Client: The target is an HPr domain-containing protein from Anaerostipes, possibly just one domain of it: MKSHSFIIKSPQGLHARPCTTLAAAAKKFDSTVTMTFNGNCFDVCNPISLMTACVGCNDEIILSVSGNDEDKAMEEFIRIMNEELAE

The starting binder is a 72-residue minibinder: SSEGLSEAELIREAVRALVKKFVEEGKPGKAKEYIRYMFDPEILRKYKDLIEEVYERELAEELLEAALEKNS

Where do they meet?

Consultant: The binder's first helix lays L10, E13, L18, K21 and F22 along target I48, M51, T52 and C54, with K21 hydrogen bonding to the T52 backbone. Binder Y34, Y37 and M38 on the second helix, and F39 just beyond, cover target Q12, H15, A16, M51 and C54. All structures and outcomes here are computed, not measured.

Client: Each candidate mutates the template, meaning the best binder so far, and is compared with it. How does L5->I + A14->T + Y34->R fare?

Consultant: The modelled interface deteriorates. Binder T14 sits more closely against target M51 than alanine does, while position 5 still only grazes target I48. At 34, arginine gives up tyrosine's contact with target C54 for a hydrogen bond to the Q12 backbone. Binder L18 also leaves target T52, and a new salt bridge from binder D40 to target R17 apparently cannot compensate.

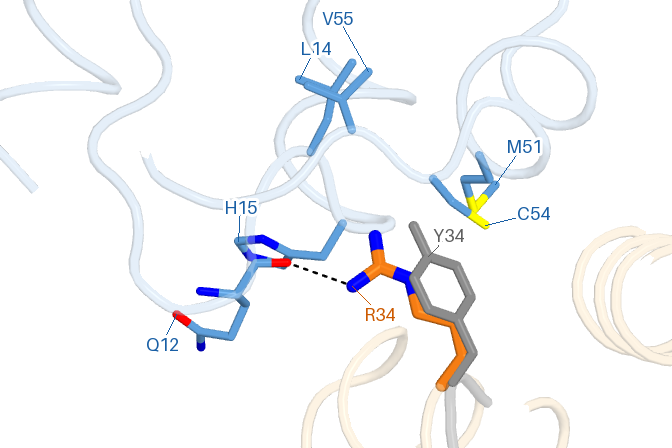
Y34->R near target Q12, M51 and C54, with the old side chain gray, the new one orange and target residues blue. These views use one predicted model apiece and draw its polar contacts as dashes; only those that persist from model to model count as bonds in the text.

Client: What about A17->D + M38->F?

Consultant: It ranks far worse, with no reliable binding mode predicted. Binder M38 normally lies against target H15, A16 and M51, and shares a backbone hydrogen bond with A16. A rigid ring may not fit where flexible methionine does, and aspartate at 17 brings charge near the hydrophobic target I48. Either could be responsible.

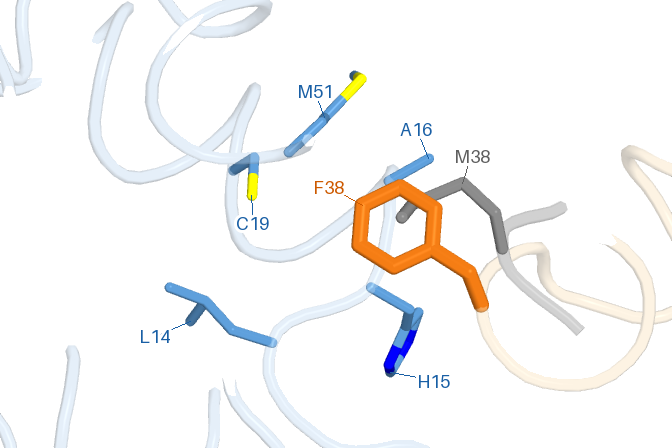
M38->F beside target H15, A16 and M51.

Client: And L5->R + A17->V?

Consultant: The calculation disfavors it. Valine turns the first helix's faint touch at 17 into real packing on target I48, while arginine loses the light I48 contact of loop residue L5. Despite some gains elsewhere, binder K21 and F22 both come off target C54, which may be the greater cost.

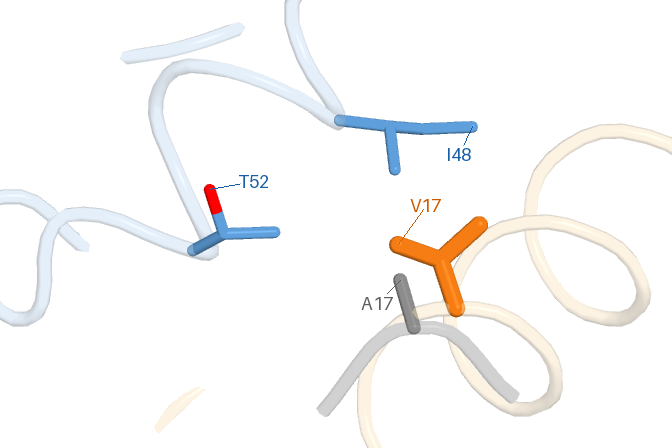
A17->V next to target I48 and T52.

Client: What does L5->I + F22->Y do?

Consultant: It is predicted to impair binding severely, and the complex has no dependable arrangement. Binder L5 is peripheral, whereas F22 rests on target C54. I suspect the added hydroxyl is poorly accommodated there, though it is not tested alone.

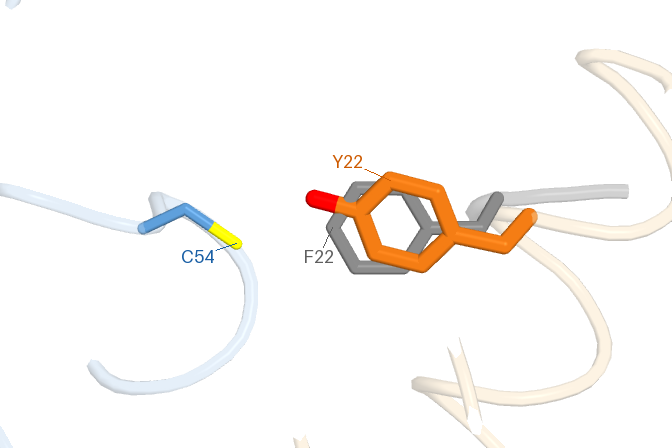
F22->Y beside target C54.

Client: How about S2->Y + Y37->R?

Consultant: The modelled interface improves, and this becomes the template. The contacts do not explain why. Neither residue at binder position 2 engages the target steadily, arginine only brushes target Q12 and H15 where tyrosine lies against Q12, and binder L18 loses target T52.

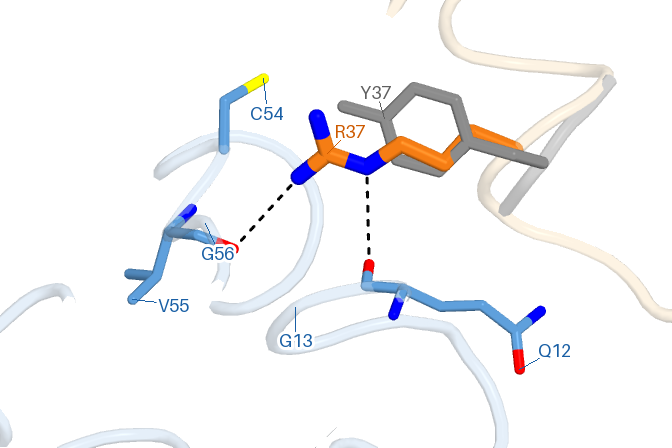
Y37->R near target Q12, G13 and C54.

Client: What happens with Y34->F + M38->E?

Consultant: This is computed to be highly unfavorable, leaving the binder's placement uncertain. Phenylalanine merely removes a hydroxyl from the ring facing target C54. Glutamate puts a charge where methionine nestles against target H15, A16 and M51, and the cost of stripping away its water makes it the likelier cause.

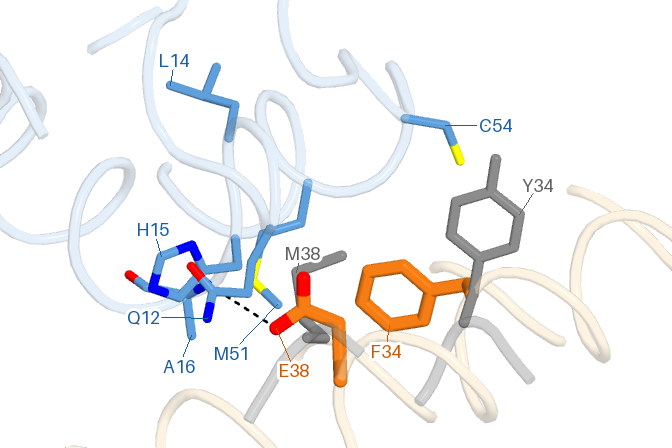
M38->E + Y34->F around target H15, A16, M51 and C54.

Client: And L10->W + K21->R?

Consultant: That ranks worse. Tryptophan extends leucine's contact with target I48 and M51 to T20 and P47. Arginine keeps lysine's bond to the target T52 backbone and adds one to A53, but leaves C54. Neighboring contacts shift both ways, with binder M38 losing its packing on target A16. Broader coverage does not ensure a better fit, and I cannot separate the two mutations.

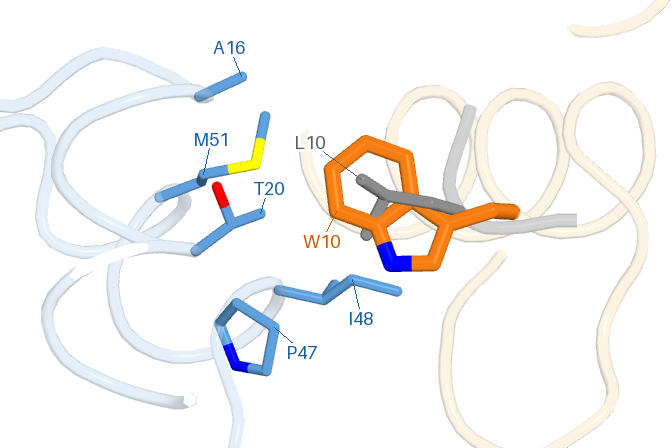
L10->W among target T20, P47, I48 and M51.

Client: What comes of L10->S + E13->L?

Consultant: It is predicted to impair binding. Binder L13 contacts target I48 just as glutamate does, but serine at 10 loses target M51 and hardly reaches I48. A small polar side chain probably leaves that greasy patch underfilled.

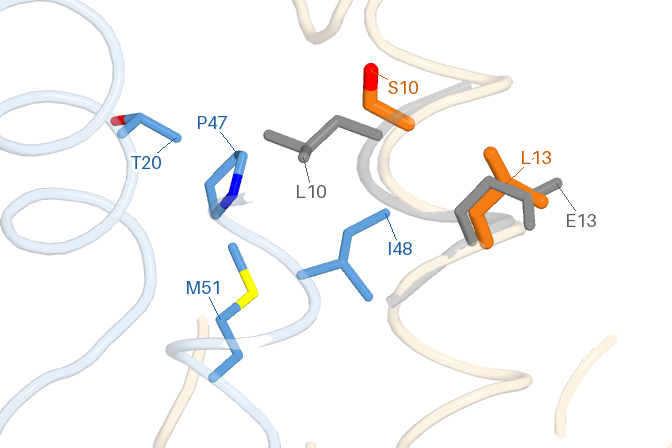
L10->S + E13->L near target P47, I48 and M51.

Client: How does L10->P + F22->L do?

Consultant: The modelled interface deteriorates sharply. Proline keeps only a trace of contact with target I48 and may distort the first helix, while leucine at 22 fails to hold target C54. Binder K21 loses its hydrogen bond to target T52, and new contacts from the binder's N-terminal loop do not make up the difference.

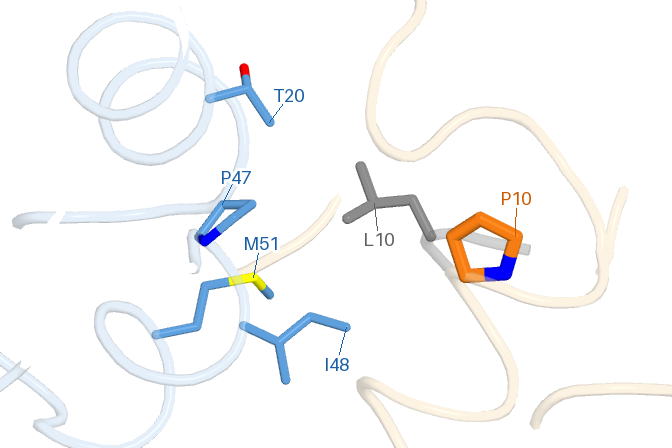
L10->P facing target P47, I48 and M51.

Client: What about Y34->I + F39->Y?

Consultant: The calculation strongly disfavors it. Binder Y39 keeps phenylalanine's contact with target A16, but I34 scarcely meets target C54. Binder L10 also loses target M51, and K21 its bond to target T52, suggesting that changes around the second helix unsettle the first.

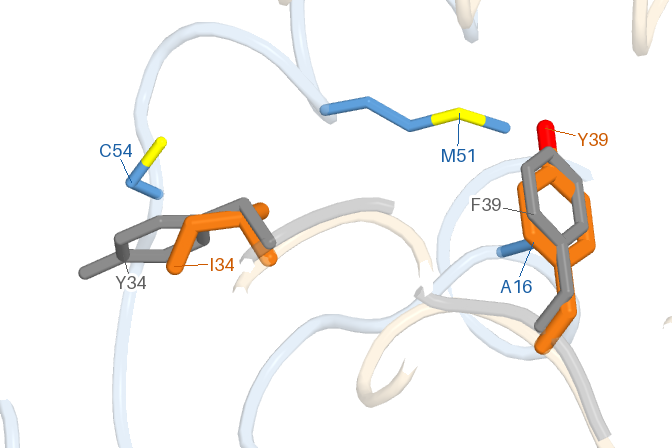
F39->Y + Y34->I with target A16, M51 and C54.

Client: And L10->S + A14->M?

Consultant: It ranks far worse, and no trustworthy complex emerges. Serine again removes leucine's bulk from target I48 and M51. Methionine, a helical turn along, does not rescue it and may crowd the space where alanine lightly touches those same residues.

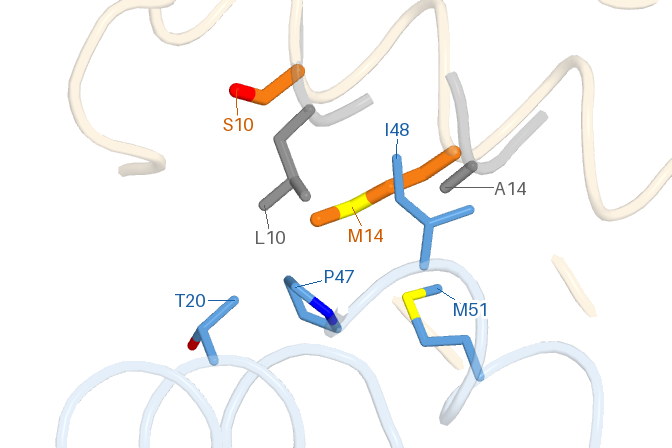
A14->M + L10->S by target P47, I48 and M51.

Client: What is the outcome of L10->F + E24->R + E58->T?

Consultant: It is predicted to improve binding, so all three enter the template. Binder F10 keeps target I48 and M51 and adds T20 and P47. Binder A14 and F39 now meet target M51, and binder E3 forms a salt bridge with target K27, although E13 loses packing on target I48 and M38 on target A16. Positions 24 and 58 make no lasting target contact, so the ring is the plausible, unproven source. Tryptophan reaches the same residues, but its extra bulk or the accompanying K21->R may offset that.

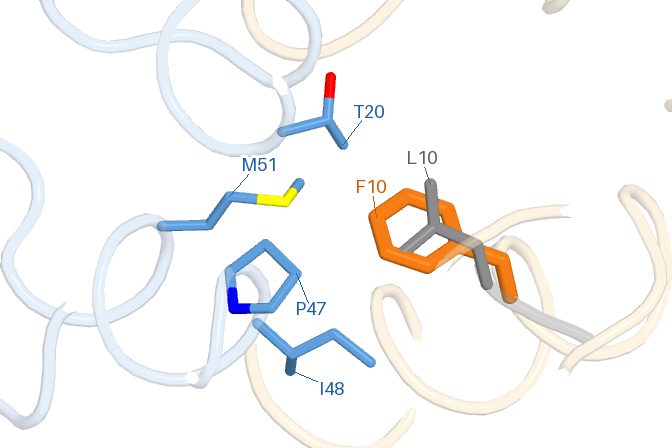
L10->F among target T20, P47, I48 and M51.

Client: How about Y34->A + A66->V?

Consultant: This is computed to be favorable, and both are carried forward. Alanine gives up tyrosine's contact with target C54, but binder M38 takes it over, and binder R37 now hydrogen bonds with target Q12. Position 66, on the third helix, stays off the target. A small residue at 34 may let its neighbors settle in a way that arginine, phenylalanine and isoleucine do not, though each comes with other mutations.

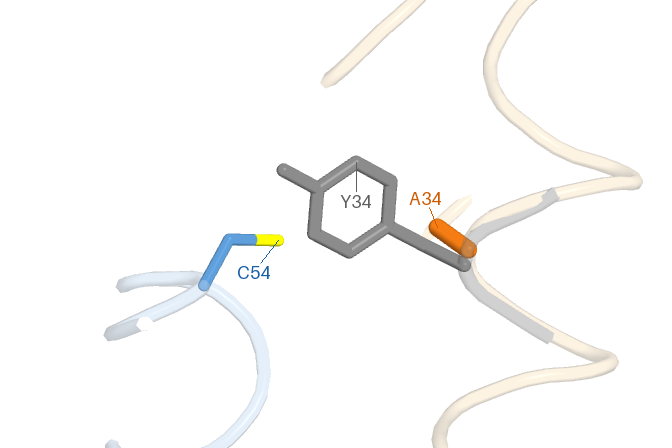
Y34->A near target C54.

Client: What does E3->L + E33->A do?

Consultant: The ranking is essentially unchanged, so the template stays. Leucine in the N-terminal loop loses glutamate's salt bridge to target K27, keeps packing on K27 and P47, and adds A23 and A24. Nonpolar contact seems to replace the charge pair about evenly. Binder position 33 does not engage the target either way.

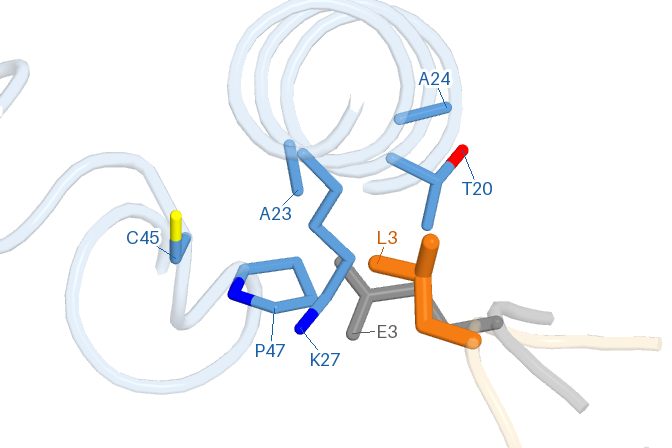
E3->L beside target A23, A24, K27 and P47.

Client: And E3->L + F10->M + F22->H?

Consultant: The calculation disfavors that combination. Binder L3 holds target K27 and P47 without the salt bridge. Methionine at 10 retains only I48 of the ring's target partners, and the more polar histidine at 22 just skims target C54. Binder A14's packing and K21's hydrogen bond also disappear. Since E3->L appears neutral in the previous candidate, the lost phenylalanines are the likelier cause.

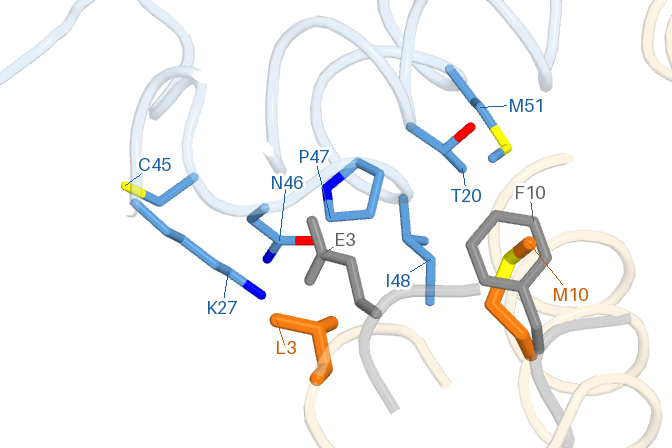
F10->M + E3->L near target T20, K27, P47, I48 and M51.

Client: What about E3->L + E42->A?

Consultant: Predicted binding stays about level, and neither is kept. Binder L3 again trades the salt bridge for contact with target A23 and A24, while position 42 on the third helix has no stable target partner. That supports an even exchange at position 3.

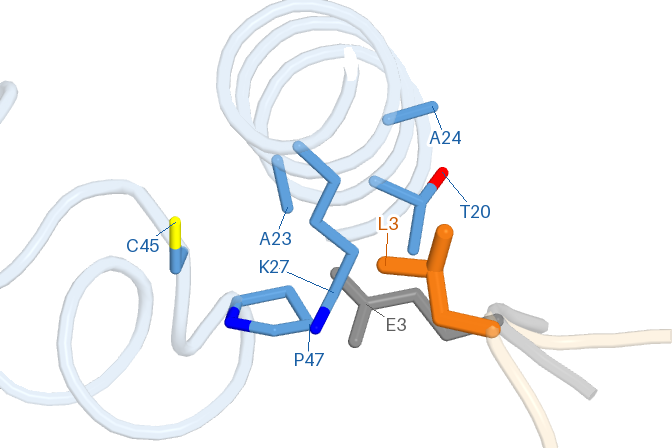
E3->L against target A23, A24, K27 and P47.

Client: How does I43->V + K48->A fare?

Consultant: It ranks about the same, leaving the template as it is. Both binder residues sit on the third helix, without steady target contact before or after, so shortening them plausibly matters little to the interface.

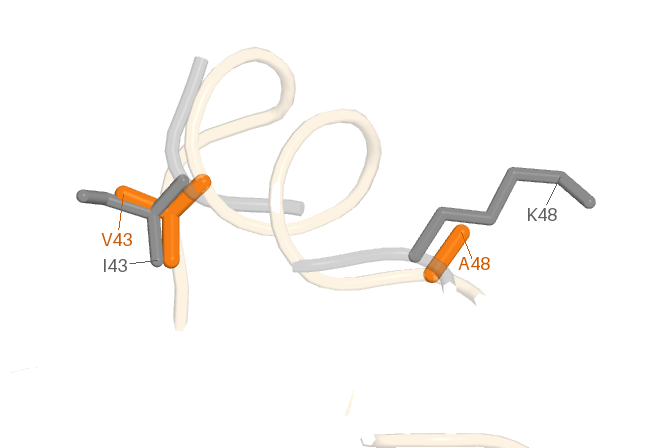
I43->V + K48->A, with no target residue near enough to be drawn.

Client: Which design is best overall?

Consultant: The one carrying S2->Y + L10->F + E24->R + Y34->A + Y37->R + E58->T + A66->V. It ranks far better than the start, and its interface is confidently predicted, with binder Y2 now resting on target T20.

Its sequence is: SYEGLSEAEFIREAVRALVKKFVREGKPGKAKEAIRRMFDPEILRKYKDLIEEVYERTLAEELLEVALEKNS

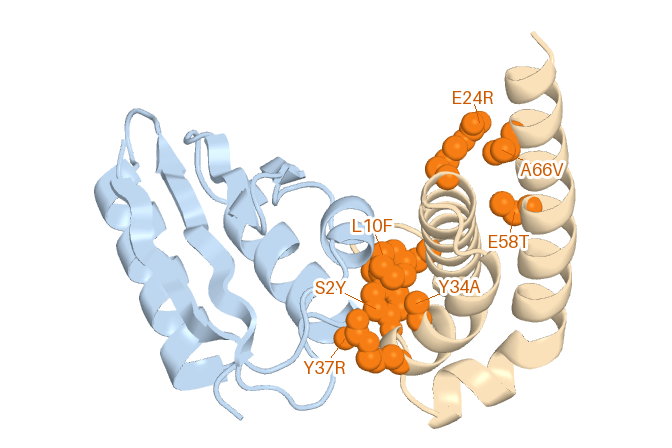
The whole final complex, with the target pale blue, the binder pale orange and side chains that differ from the start as orange spheres.

Client: So what does this target want from a binder?

Consultant: The predictions favor nonpolar cover for the target's T20, P47, I48 and M51 patch, best supplied here by phenylalanine at binder position 10 with a small alanine at 14. Around target T52 and C54, they favor K21 bonding to the T52 backbone and F22 packing on C54. Flexible, uncharged M38 spans target H15, M51 and C54 and pairs with the A16 backbone, while F39 covers target A16 and M51. Alanine at 34 accompanies arginine at 37 bonding to target Q12. At the rim, binder position 3 can meet target K27 with either glutamate or leucine.

The calculation argues against serine, proline or methionine at 10, tyrosine, leucine or histidine at 22, and a ring or negative charge at 38. These mutations all arrive with others, so the individual preferences remain inferences. The recurring pattern is to avoid losing packing on target M51 and C54, or the hydrogen bond to the T52 backbone, in exchange for contacts at the edge.